Designing a minibinder for the ATP synthase epsilon chain

The target is the ATP synthase epsilon chain from Actinomycetes.

Target sequence: MALTVQIVGPDRTLWSGDAASVSVPAADGVLGILPGRQPVLAVLRPGKVTISQSGGASESVDIQGGFVSFDDDDVMIVVDEQDERRADNAEAAVEH

Starting binder sequence: NPEETMMLRILFAIYSTIMTPIAKAIMEAKKMSGSKGKKERLEELTREHRATRKELKKVIDALQ

Predicted starting complex, target first:
Amino acid sequence: MALTVQIVGPDRTLWSGDAASVSVPAADGVLGILPGRQPVLAVLRPGKVTISQSGGASESVDIQGGFVSFDDDDVMIVVDEQDERRADNAEAAVEH
Amino acid sequence: NPEETMMLRILFAIYSTIMTPIAKAIMEAKKMSGSKGKKERLEELTREHRATRKELKKVIDALQ
Repeated sequence: MALTVQIVGPDRTLWSGDAASVSVPAADGVLGILPGRQPVLAVLRPGKVTISQSGGASESVDIQGGFVSFDDDDVMIVVDEQDERRADNAEAAVEH
Repeated sequence: NPEETMMLRILFAIYSTIMTPIAKAIMEAKKMSGSKGKKERLEELTREHRATRKELKKVIDALQ
């Protein structure tokens, strides 16, 4: 039981993988997404997207805006070109 | 491959052009007073969201 997660920009996929949960900065507060949750479509405010694994590891991506679409345990987060560069830096920083 | 790049841009445009207005409409519908229309509006928007995801999945699957 895991989420499939993609964070996409205008030209490419910025992050792709599985997660136990995702936390997004929705317009009305931080919103948690777990497997089996009802469909979600929400506008995002500036803040952090946190992608968490069952082993306790997590990754964070700072975004300025966009939206999240979730159904069928599939999370799609859509961001703009500026956030594309920030996501690349955060993914590189996770390497040991 | 220009064909694959064009398809990714089309998918992104569909998400941003179609999904963003639906997301905003859902946010506004949650603020509605008078519950008769609110429930119907939210159900309609949820169906639009789910239908759009299914159509996008068909397009994505065809690219593979």

All structures here are computed, and every change in binding is a prediction that no measurement has confirmed.

In round 1, what does R9->K + A23->F + K24->I + R50->I do to the starting binder?

Prediction: The variant comes out far behind, with no reliable pose. In the starting design, R9 in helix 1 and R50 in helix 2 form salt bridges with target D11 and D71. A23 rests against target L41 and A42, and K24 only grazes target V43. Lost charge pairing or crowding at position 23 could be responsible, but the mutations cannot be judged separately.

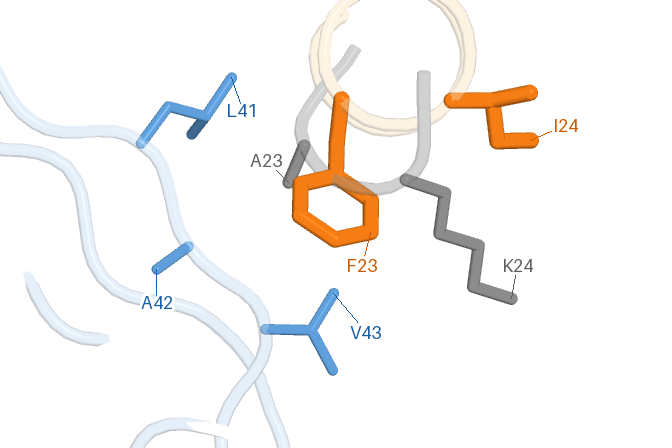
A23->F and K24->I near target L41, A42 and V43, with old side chains gray, new ones orange and target residues blue. Throughout, dashed lines are the polar contacts of just the one model drawn; the text follows the consensus of the predictions, so the two can differ.

How does the loop mutation S35->P fare in round 2?

Prediction: The ranking is essentially unchanged. Neither serine nor proline makes lasting contact with the target. Binder R53 loses its hydrogen bond to the backbone of target D71 and its packing against D74, at no apparent cost. The starting design remains the current lead.

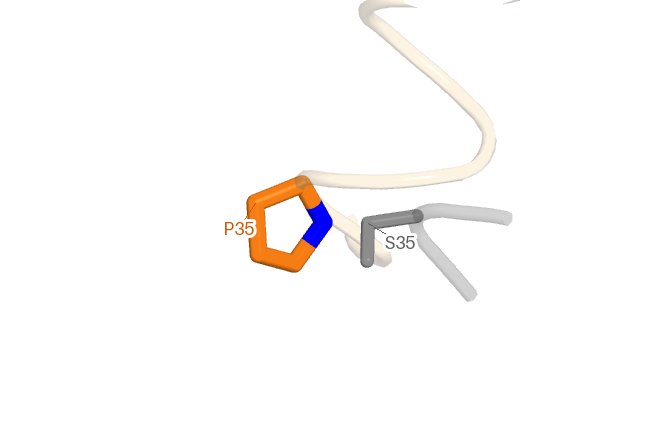
S35->P, with no target residue close enough to draw.

Round 3 tries F12->M + Y15->R + H49->W + R50->M across both helices. What follows?

Prediction: The effect is strongly negative, and the binder cannot be placed with confidence. F12 had covered target G9, P10 and V78, and Y15 had lain against target F67, M76 and V78. H49 had hydrogen-bonded to target S69. Putting a charge on a greasy patch while also removing R50's salt bridge may be too disruptive, and the set is dropped.

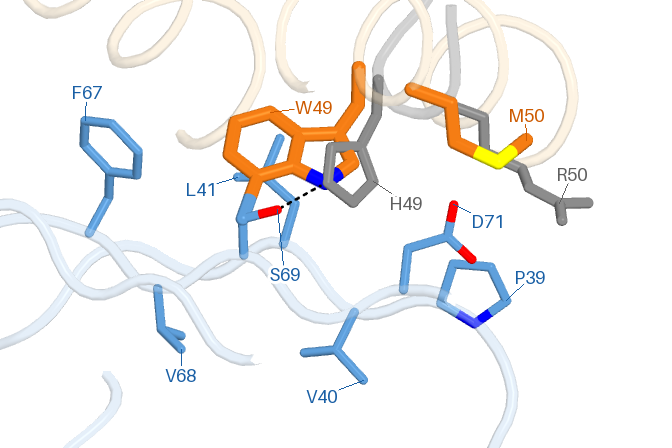
H49->W and R50->M near target P39, V40, L41, S69 and D71.

What about F12->S + K24->L + S33->K + R53->H in round 4?

Prediction: This variant ranks better and becomes the current lead, in a shifted pose. In helix 2, H53 gives up arginine's salt bridge with target D74, but hydrogen-bonds to target S69 and D74 and adds packing against M76. A compact polar ring plausibly suits this partly polar, partly greasy spot. S12, L24 and loop residue K33 make no sustained contact.

Elsewhere, binder R50 gains a salt bridge with target D72 and binder L56 meets target F67. Binder R9 loses its salt bridge, and Y15 leaves target M76 and V78. No single mutation can take the credit, and all four are carried forward.

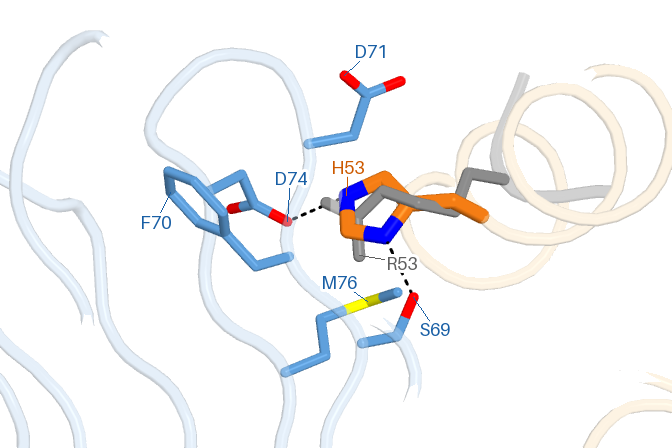
R53->H among target S69, F70, D71, D74 and M76.

In round 5, what is the effect of M19->F in helix 1?

Prediction: It comes out behind the current lead. Methionine lies against both L41 and F67 of the target. Phenylalanine keeps L41 but trades F67 for S69, and binder I26 loses L41, although binder L11 reaches target V78. A flexible chain probably fits this hydrophobic site better than a rigid ring, so M19 stays.

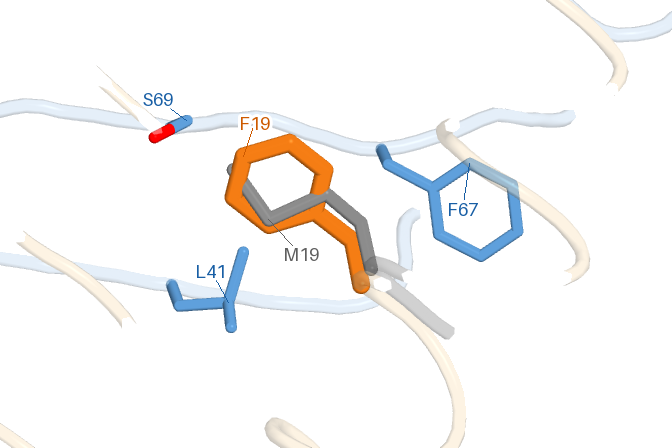
M19->F beside target L41, F67 and S69.

Where does Y15->S + I22->V + L24->V + K57->P land in round 6?

Prediction: It ranks far worse and is discarded. S15 and V22 still touch target F67 and L41, respectively, with smaller side chains, and position 24 stays out of contact. P57 loses lysine's salt bridge with target D74, and proline tends to distort a helix. The pose also shifts, bringing binder E4 near the like charge of target D11. Any of these could contribute.

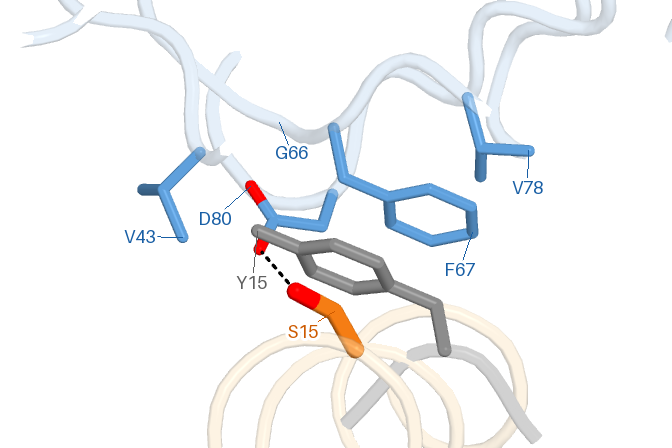
Y15->S near target V43, F67 and V78.

Round 7 makes the single mutation R50->Q. How does it compare?

Prediction: The effect is negative, so arginine stays. Glutamine still lies against target P39 and D71 and hydrogen-bonds to D71, but the salt bridges with D71 and D72 are gone. This suggests that the acidic patch prefers a positive charge to a neutral hydrogen-bonding group.

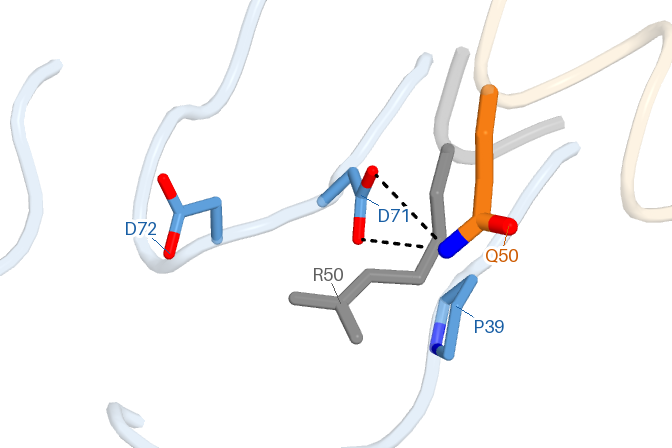
R50->Q beside target P39, D71 and D72.

What happens with M19->W + H49->V + R50->W + L56->F in round 8?

Prediction: The variant falls far behind, without a dependable pose, and is set aside. Valine cannot reproduce H49's hydrogen bond to target S69, and tryptophan cannot supply R50's charge. Bulky rings also replace M19 and L56, which both lie against target F67. The result agrees with rounds 5 and 7, though it isolates no cause.

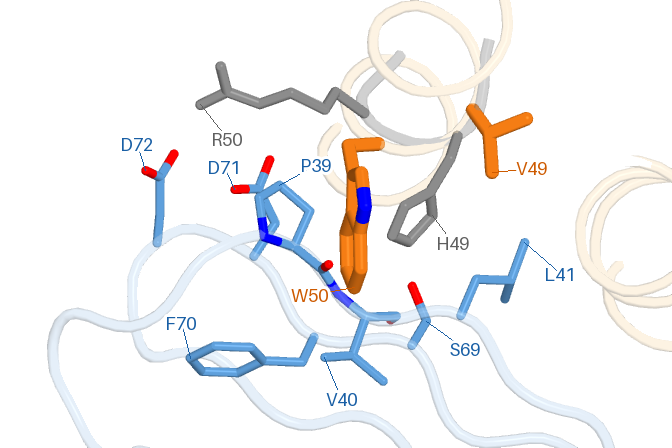
R50->W and H49->V near target P39, L41, S69, D71 and D72, with the variant laid onto the earlier design's pose.

And L8->M + I22->Q + R50->P + I60->T in round 9?

Prediction: The ranking is much worse, and no convincing pose emerges. In the current lead, which stays, L8 sits against target V8, P10, D11 and R12, I22 against target L41, and I60 against target Q6 and M76. The set makes positions 22 and 60 polar and swaps R50's charge for a proline within helix 2, all plausible liabilities.

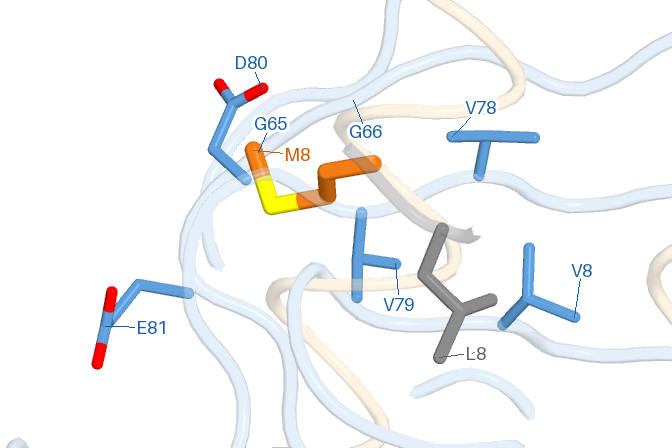
L8->M near target V8, V78 and D80, with the variant laid onto the earlier design's pose.

For round 10, what does T20->I in helix 1 bring?

Prediction: It comes out ahead and becomes the current lead. Threonine had no persistent contact in the shifted pose, whereas isoleucine packs against target F67. Replacing a hydroxyl with more hydrocarbon probably helps cover that aromatic ring.

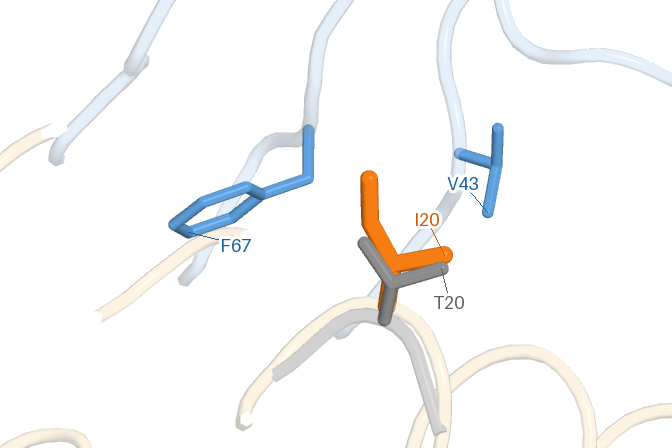
T20->I near target V43 and F67.

How does R9->L, also in helix 1, do in round 11?

Prediction: It ranks worse, and R9 is retained. Arginine rests against target P10, and their backbones share a hydrogen bond. Leucine hardly reaches P10, and binder H53 loses a hydrogen bond to the backbone of target D71. R9 has no salt bridge in this lead, so the cost may lie in a looser fit against the target loop.

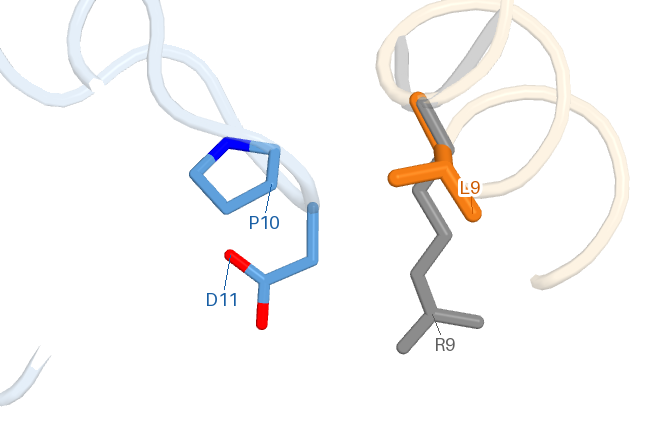
R9->L beside target P10 and D11.

Round 12 applies S12->F, restoring the starting residue. What is the result?

Prediction: The effect is large and positive, making this the current lead. Serine only brushes target V78 and V79, while phenylalanine covers target V8, G9, P10 and V78. Binder R9 rearranges to hydrogen-bond with the backbones of target P10 and D11, and binder T5 leaves D11. The ring likely fills a nonpolar surface that serine leaves bare. Round 4 may therefore have gained despite F12->S, a reminder that a favorable set can hide a costly mutation.

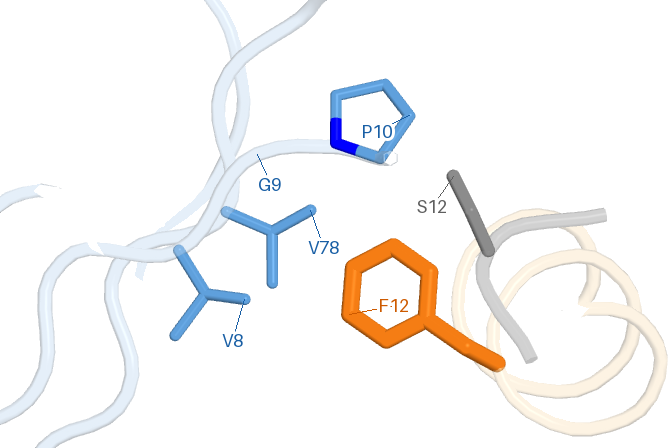
S12->F against target V8, G9, P10 and V78, with the old binder laid onto the new pose.

In round 13, what comes of D61->E in helix 2?

Prediction: It ranks about level and is not adopted. Aspartate just skims target Q6, and glutamate keeps the charge without settling on a partner. The position appears peripheral.

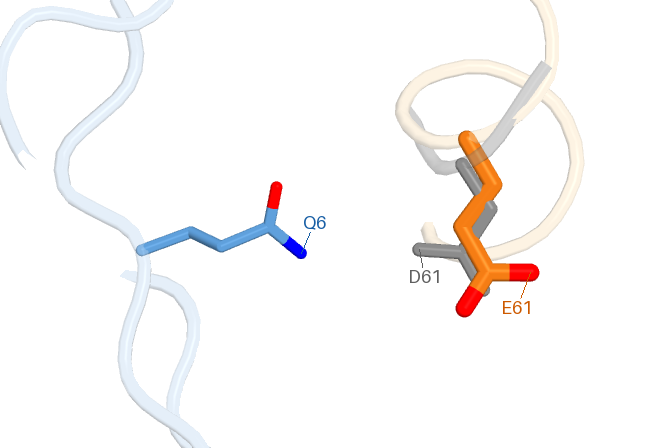
D61->E near target Q6.

What does M27->V in helix 1 do in round 14?

Prediction: The effect is roughly neutral, and M27 stays. Methionine makes only glancing contact with target A27 and V43. Valine loses this, which suggests it contributed little.

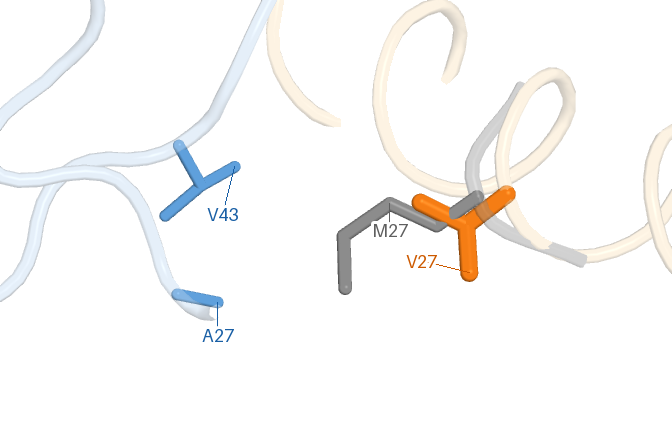
M27->V near target A27 and V43.

How does L24->F, in the same helix, compare in round 15?

Prediction: It comes out about even with the current lead, which keeps L24. Phenylalanine packs against target V43, which leucine scarcely touches. The contacts do not explain why this brings no gain.

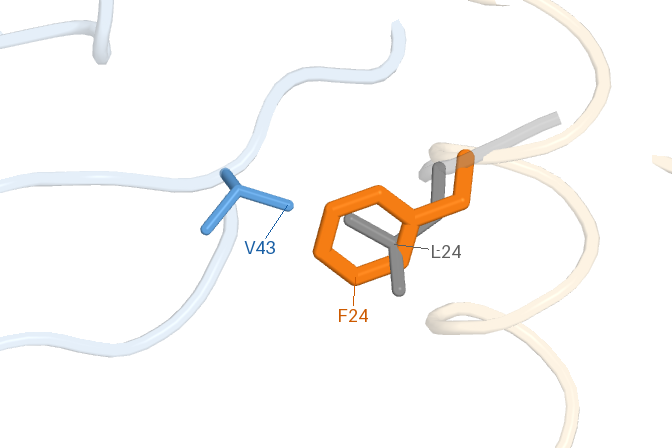
L24->F beside target V43.

In round 16, what is the effect of L56->I in helix 2?

Prediction: It ranks far worse and is dropped. Leucine touches both F67 and M76 of the target, but isoleucine keeps only M76. On helix 1, R9 loses its hydrogen bonds to the backbones of target P10 and D11, and F12 loses target V8. Isoleucine is the same size but branches closer to the backbone, so a change of shape alone may unsettle how both helices sit.

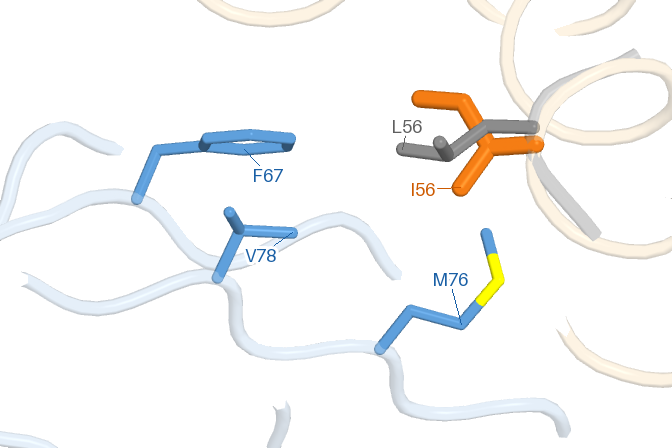
L56->I near target F67, M76 and V78.

The best design overall is the lead from round 12. It carries T20->I + K24->L + S33->K + R53->H, ranks far better than the start in the prediction, and has a confidently modelled interface.

Final binder sequence: NPEETMMLRILFAIYSTIMIPIALAIMEAKKMKGSKGKKERLEELTREHRATHKELKKVIDALQ

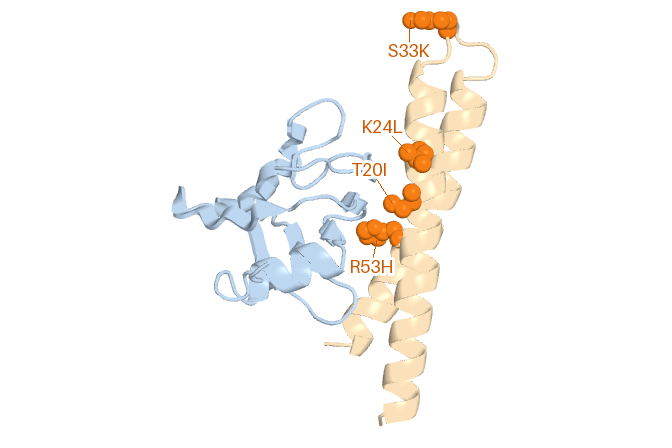
The final complex, with the target pale blue, the binder pale orange and side chains that differ from the start as orange spheres.

The predictions favor a well-fitted hydrophobic center with polar partners around it. On the binder, that means aromatic F12 over target V8, G9, P10 and V78, flexible M19 between target L41 and F67, I20 on target F67, and leucine at 56 bridging target F67 and M76. Binder I22, A23 and I26 add nonpolar cover on target L41, though none is tested alone.

At the polar margins, the predictions favor binder R50 beside target D71 and D72, and binder R9 against the target's P10 and D11 loop. With less direct evidence, they also support binder H49 hydrogen-bonding to target S69, H53 to S69 and D74, and K57 pairing with D74.

The changes to avoid, by these predictions, are serine at binder position 12, a ring at 19, leucine at 9, isoleucine at 56 and loss of the charge at 50. Prolines within helix 2 are also suspect, although they appear only in combinations. The single mutations tried at positions 24, 27, 35 and 61 make little predicted difference.